A binder for this site on an MBL fold metallo-hydrolase from Micromonospora faced a mixed chemical problem. The surface was mostly loop, with acidic and basic side chains scattered among prolines and small hydrophobic residues. A partner had to cover the greasy parts without burying a charge that had nothing to pair with.

The target sequence: MRFHHLAGRVWLCPGDPDPEAVQAGVAVVADERGSVMIDAGQSPAHARDIQAALSAAGLPRPRWLVYTHHHWDHVWGACAWPGVEIVGHETAVPLLRAEATRPWSHRYLDEQVRANPRLGPSFRARTRAVHSWEDFAILPPTRAEPMTLEQARSAVEAA

The starting binder, a 122-residue nanobody: QVQLVESGGGVVQAGGSLRLSCAASGSNFKLFIMAWYRQAPGNVRRLVAAIDTDTGDTNYEDSVRGRFTISRDNAENTVSLQMNSLKPEDTAIYYCNVLYYDYEERRYRQSWGQGTQVTVSS

Modelled complex:
Amino acid sequence: MRFHHLAGRVWLCPGDPDPEAVQAGVAVVADERGSVMIDAGQSPAHARDIQAALSAAGLPRPRWLVYTHHHWDHVWGACAWPGVEIVGHETAVPLLRAEATRPWSHRYLDEQVRANPRLGPSFRARTRAVHSWEDFAILPPTRAEPMTLEQARSAVEAA
Amino acid sequence: QVQLVESGGGVVQAGGSLRLSCAASGSNFKLFIMAWYRQAPGNVRRLVAAIDTDTGDTNYEDSVRGRFTISRDNAENTVSLQMNSLKPEDTAIYYCNVLYYDYEERRYRQSWGQGTQVTVSS
Repeated sequence: MRFHHLAGRVWLCPGDPDPEAVQAGVAVVADERGSVMIDAGQSPAHARDIQAALSAAGLPRPRWLVYTHHHWDHVWGACAWPGVEIVGHETAVPLLRAEATRPWSHRYLDEQVRANPRLGPSFRARTRAVHSWEDFAILPPTRAEPMTLEQARSAVEAA
Repeated sequence: QVQLVESGGGVVQAGGSLRLSCAASGSNFKLFIMAWYRQAPGNVRRLVAAIDTDTGDTNYEDSVRGRFTISRDNAENTVSLQMNSLKPEDTAIYYCNVLYYDYEERRYRQSWGQGTQVTVSS
């Protein structure tokens, strides 16, 4: 996986093209002095692969993560990013806190799919993406804004 | 850094009760989620119960729902697990866990207790 220069200070790391992987791409806004990550990856493993790709591209380590969305494939990687502050929409905070109390494990994912087969595609992707639940945590934004994605990106870039 | 001290484990007969306690101490932090996990021999550590420190919302593993109650004392940064109607399959090492924000390091961190043994004899 690689970062591709998209435009200006923006770099893109595409996700897995297999729709069953449920692995969204991530972006970074960077210059010589620092960077801001846009989304955190789907899992700790995906986040570590993104960090390796940043290093390979000579891009700086981010100080900030901005969540574009509260869905698992955008945020579950956050716990594997060292030294970051997390920005997101204020409505993401209660949603992620509610998710954080759930007993996430491969066993729990299987039980939930048996109870509701419509969860199958999403929960199978989670099962493949998360290799270990040790030290796994869902991290709500520490800085929450009542704003759109564009406004959130601009606010973090100005900081 | 947040330090955790668990207490309240022991040996009890089936149908009995135990109360576990876990106190978080440290400086310059904010607790987010406090939880109890357990690990039976030969098994992975699994979540038993969790509580959101701000909202008080709780969640439980299905096998303990209705028998165990997690509660928090905000003034003392303490979480407790009241375990009623204990069964032999509840035998495990119980670990306290906290997810917190470290204001000095400016990041989320987790801390684990050392674990306390609960043994339920039939």

All the structures and binding outcomes here were computed, and none was measured. Residues are numbered sequentially along each chain, without an antibody numbering scheme. In each round, a script made one or two swaps in the best design so far, the parent sequence.

Adding T53->P + L99->F to the binder was predicted to make binding far weaker. T53, in CDR2, had made no steady contact, while L99, in CDR3, had rested against the target's A137 and L139. The variant had no reliable docked position. Proline may have bent the loop, or phenylalanine may have been a poor fit, but the pairing hid which.

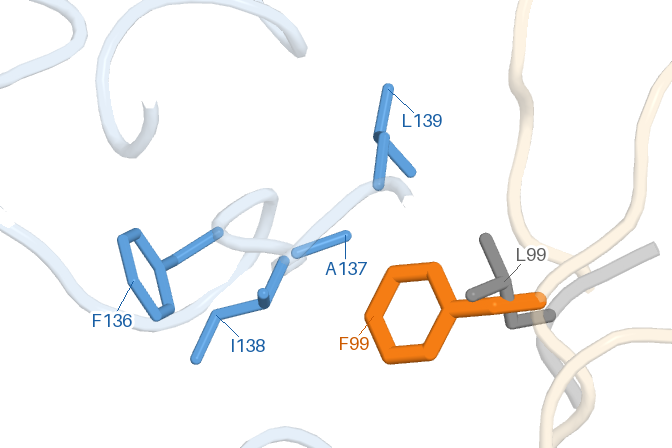
L99->F beside target residues F136 to L139, with the old side chain in gray, the new one in orange and the target in blue. Here and below, any dashes link polar atoms that lie close in one sampled model; the discussion ignores those that don't recur across predictions.

Were the binder to take on D57->T + N59->A, the expected result was a large loss of binding. In CDR2, D57 had only grazed the target's T101, but N59 had lain across T101, R102 and P103. No convincing complex emerged, perhaps because alanine was too small to cover that stretch.

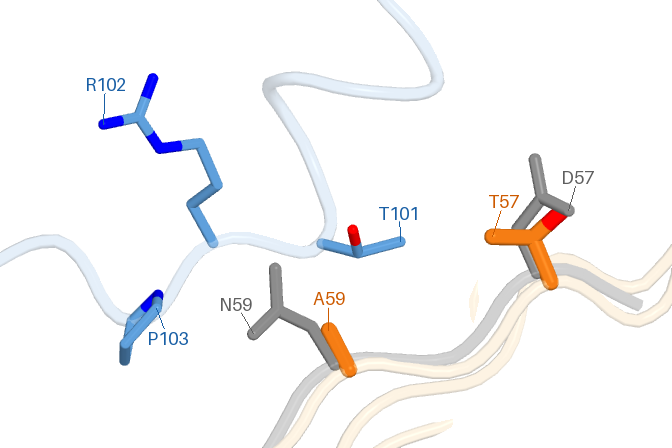
D57->T + N59->A, overlaid on the parent's pose, near target T101, R102 and P103.

Between the parent sequence and the L99->I + Y108->F variant, the better predicted binder was the parent, by far. Y108, in CDR3, had lain against the target's L139, P140 and T142 and hydrogen-bonded to the P140 backbone. Phenylalanine lacks the hydroxyl that probably made that bond, and isoleucine branches closer to the backbone than leucine. Either could explain why these conservative swaps left no dependable pose.

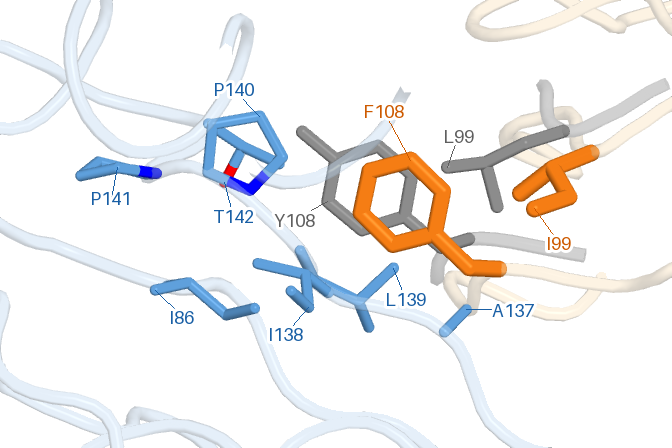
L99->I + Y108->F beside target I86 and A137 to T142.

In the D52->L + D57->A variant, modelled binding was much weaker than in the parent sequence, and the docking was uncertain. D52 had formed a salt bridge with the target's R97, which leucine cannot do. That seemed a likelier cause than losing D57's glancing contact, though neither swap was tried alone.

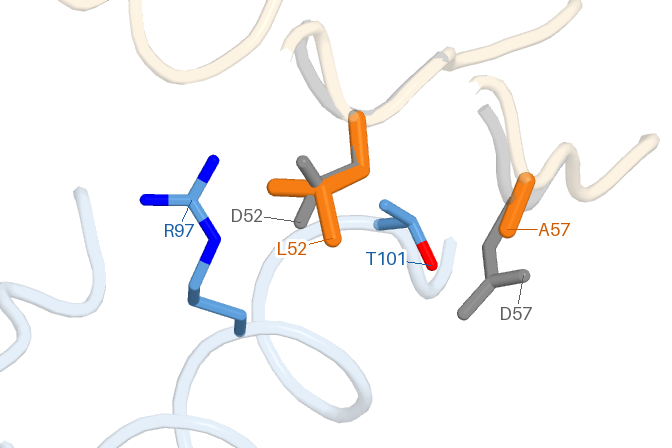
D52->L + D57->A, overlaid on the parent's pose, near target R97 and T101.

The predicted affinity of the I33->Y + L99->E variant was far below the parent's, again with no trustworthy pose. I33, in CDR1, had sat against the target's A100, where tyrosine may have been too large. Glutamate, meanwhile, put a negative charge where leucine had met A137 and L139, not far along the chain from the target's acidic D135.

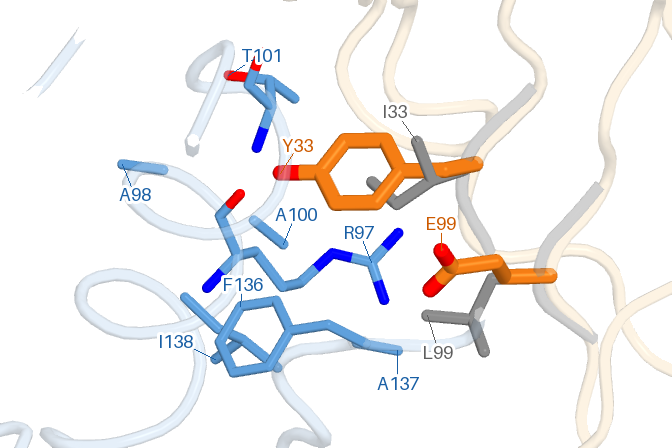
I33->Y + L99->E, overlaid on the parent's pose, near target R97 to T101 and F136 to I138.

Adding R107->Y to the binder was expected to tighten binding. This CDR3 arginine had only brushed the target's G83 and V84, whereas tyrosine settled against G83. Glycine leaves its backbone exposed, and a neutral ring plausibly covered it better than a flexible, charged chain. Although the binder's L99 lost touch with A137, the variant became the parent sequence.

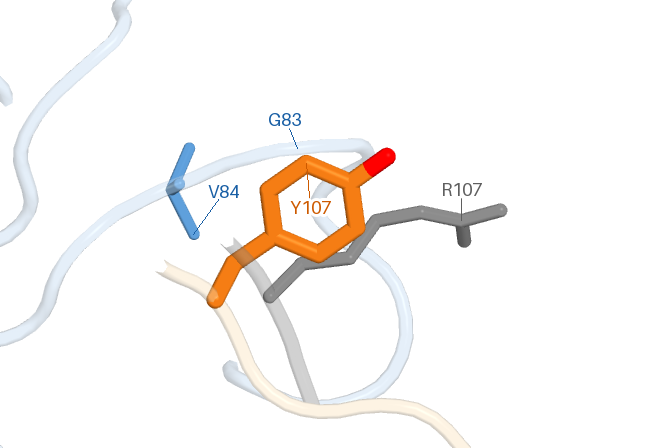
R107->Y beside target G83 and V84.

With L99->R + Q110->K, the computed result was an improvement in binding. Arginine gave up leucine's contact with the target's L139, but reached A137 and hydrogen-bonded to the D135 backbone. Nearby in CDR3, lysine replaced glutamine's hydrogen bond to that backbone with a salt bridge to the D135 side chain. Elsewhere, the binder's R45 gained packing against E134, and its D54 lost packing against R97. Positive charge appeared to suit this acidic stretch, and both swaps were kept, with the credit shared.

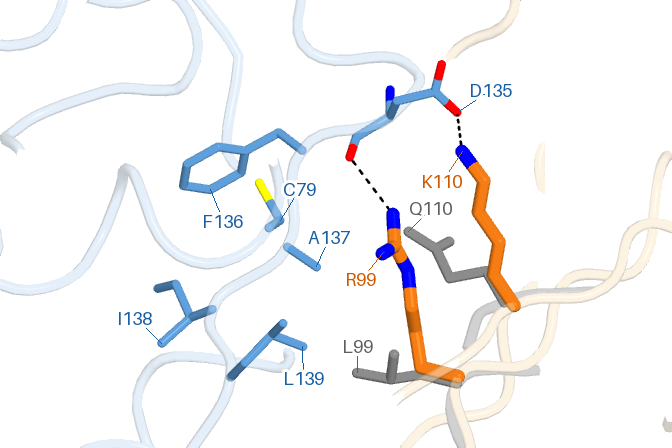
L99->R + Q110->K beside target C79 and D135 to L139.

Of the parent sequence and the N59->L + Y107->Q variant, the parent was predicted to bind much better. N59 had covered the target's T101 to P103, and Y107 by now covered both G83 and V84. The variant changed two separate patches, one toward grease and one toward polarity, and could not be placed with confidence.

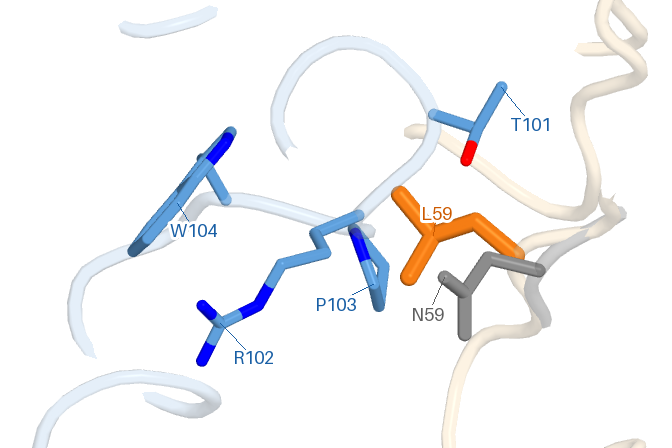
N59->L, overlaid on the parent's pose, near target T101 to W104.

In the Y101->H + K110->N variant, the modelled bond with the target was far weaker than the parent's. At CDR3 position 101, histidine still met the target's T142 as tyrosine had. Asparagine, short and neutral, lost the D135 salt bridge and found no lasting replacement. The binder's I33 also left A100, while D54 regained packing on R97. The missing bridge was the most obvious suspect, but histidine could not be cleared.

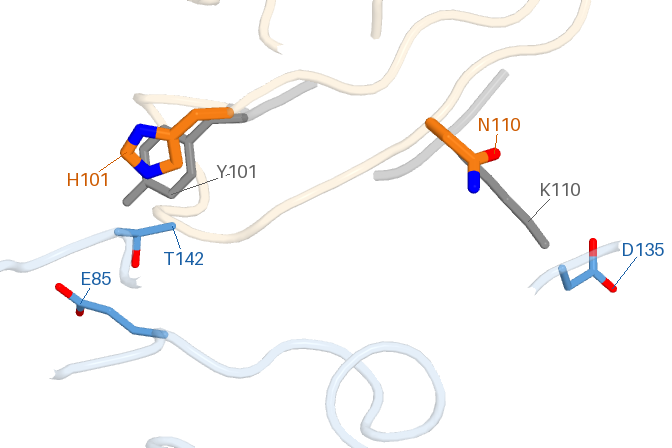
Y101->H + K110->N beside target E85, D135 and T142.

The affinity of the Y101->S + Y107->I variant was predicted to be about the same as the parent's. Serine lost the contact with the target's T142, while isoleucine covered G83 and V84 as tyrosine had. The binder's R106 picked up packing against E85 and a backbone hydrogen bond to T142, which may have compensated. The parent sequence stayed.

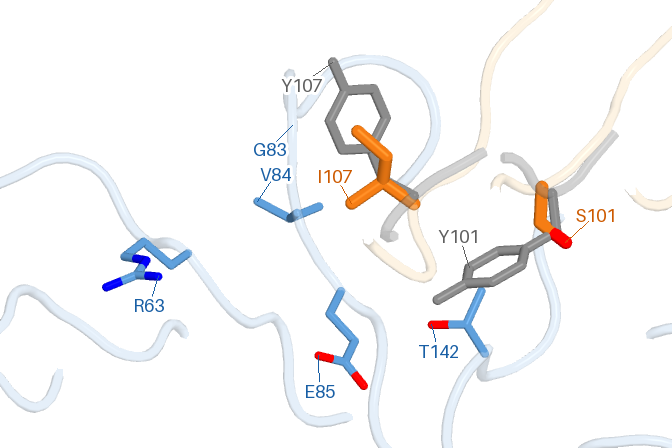
Y101->S + Y107->I beside target R63, G83 to E85 and T142.

Adding D54->E + T58->S to CDR2 was predicted to make binding tighter. Glutamate kept aspartate's salt bridge with the target's R97 and also packed against it, presumably helped by its extra methylene. Serine, like threonine, merely skimmed the target's T101. The contacts pointed to E54, though it was not isolated, and both swaps were carried forward.

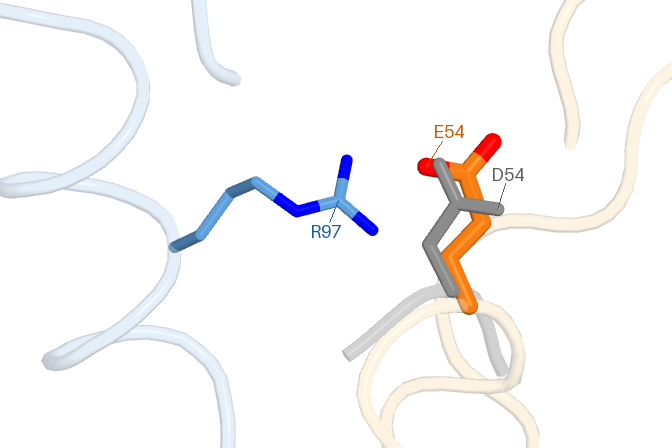
D54->E beside target R97.

Were the binder to take on Y101->H + Y107->G, the modelled result was a loss of binding. Histidine preserved both contacts that tyrosine now made, a hydrogen bond to the target's E85 and packing on T142. Glycine gained a backbone hydrogen bond to E85 but had no side chain to cover G83 and V84, and the binder's I33 slipped off A100. The bare patch may have cost more than the new bond returned, although histidine could also have contributed.

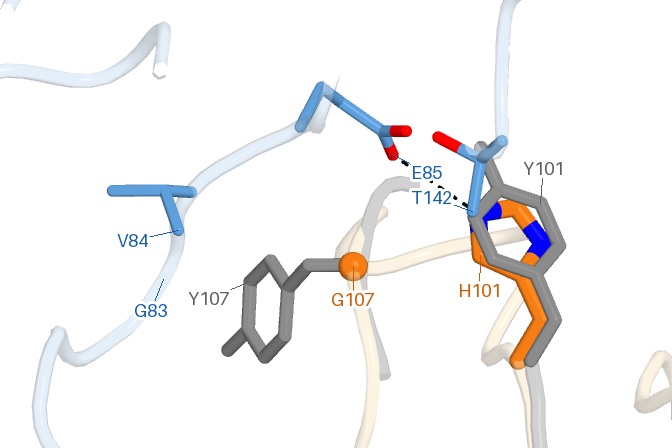
Y101->H + Y107->G beside target G83 to E85 and T142.

Between the parent sequence and the N59->L variant, the prediction heavily favored the parent. Asparagine had spanned the target's T101, R102 and P103, and leucine left no credible pose. This swap alone could therefore account for the earlier result with Y107->Q. Since leucine is similar in size, asparagine's polarity or flat shape probably mattered, though its contacts showed no hydrogen bond to confirm that.

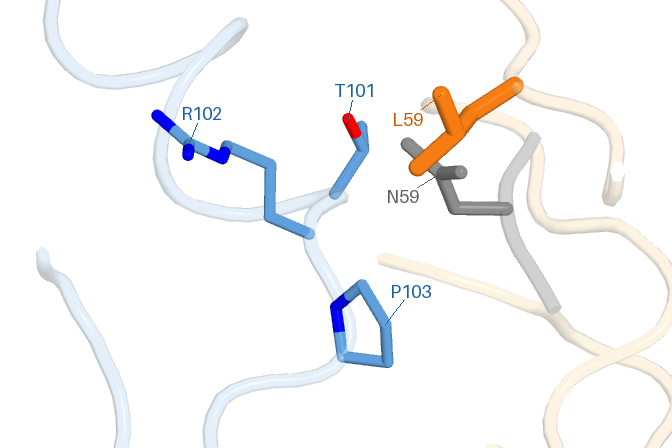
N59->L beside target T101, R102 and P103.

In the Y107->H variant, predicted binding was about as strong as in the parent sequence, which was retained. Histidine covered the target's G83 and V84 just as tyrosine had. Together with the isoleucine result, this suggested that the patch needed cover more than it needed one particular side chain.

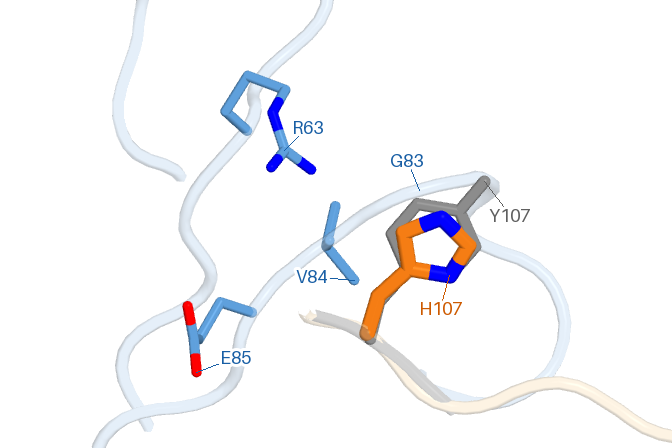
Y107->H beside target R63 and G83 to E85.

The computed affinity of the I33->A + E54->D variant was much lower than the parent's, with no secure pose. Alanine shortened the side chain that had met the target's A100, and aspartate shortened the one that had lain along R97. Earlier designs had docked with D54, so suspicion fell more on A33, without a single swap to prove it.

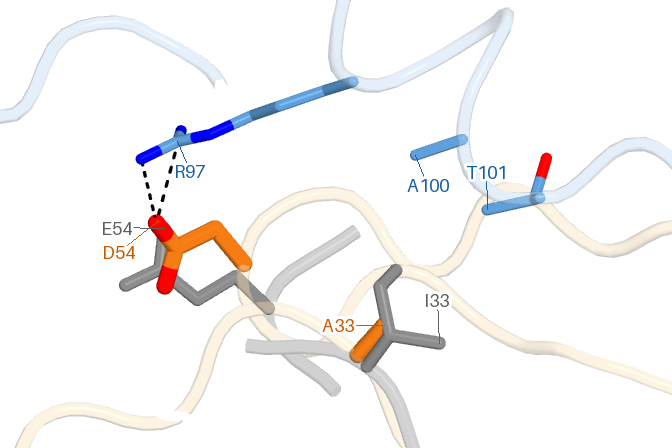
I33->A + E54->D beside target R97, A100 and T101.

The best design overall carried D54->E + T58->S + L99->R + R107->Y + Q110->K, and was predicted to bind far better than the start, with a confidently modelled interface.

Its sequence: QVQLVESGGGVVQAGGSLRLSCAASGSNFKLFIMAWYRQAPGNVRRLVAAIDTETGDSNYEDSVRGRFTISRDNAENTVSLQMNSLKPEDTAIYYCNVRYYDYEERYYRKSWGQGTQVTVSS

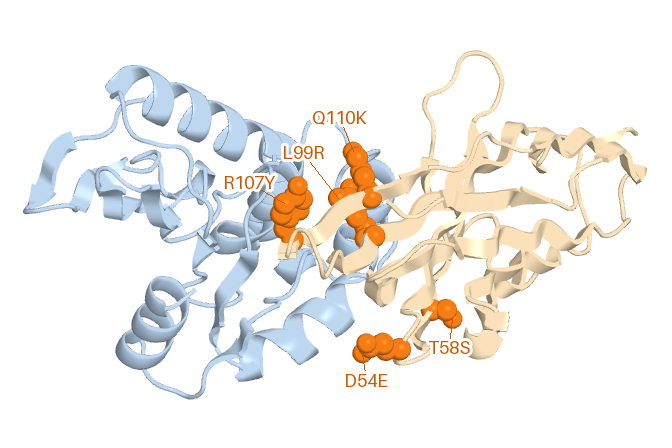
The whole final complex, with the target in pale blue, the binder in pale orange and the side chains that differ from the start as orange spheres.

The predictions favored a binder that answered each charged patch with its opposite. Acidic D52 and E54 met the target's R97, and basic R99 and K110 met the backbone and side chain of its D135. In the framework, R45 paired with the target's E134, and E61 with the target's R107. Two like-charge pairs remained untested: binder R46 near target R107, and binder D62 near target E111.

Between the charges, the predictions favored close cover: isoleucine at binder position 33 against A100, asparagine at 59 across T101 to P103, and tyrosine at 108 over I86, L139, P140 and T142, with its hydrogen bond to the P140 backbone. Position 107 accepted tyrosine, histidine or, in a paired swap, isoleucine over G83 and V84. The clearest thing to avoid was leucine at 59. On the weaker evidence of paired swaps, the predictions also argued against removing the charge at 52 or 110, resizing I33, dropping Y108's hydroxyl, putting an acid at 99 or leaving 107 without a side chain.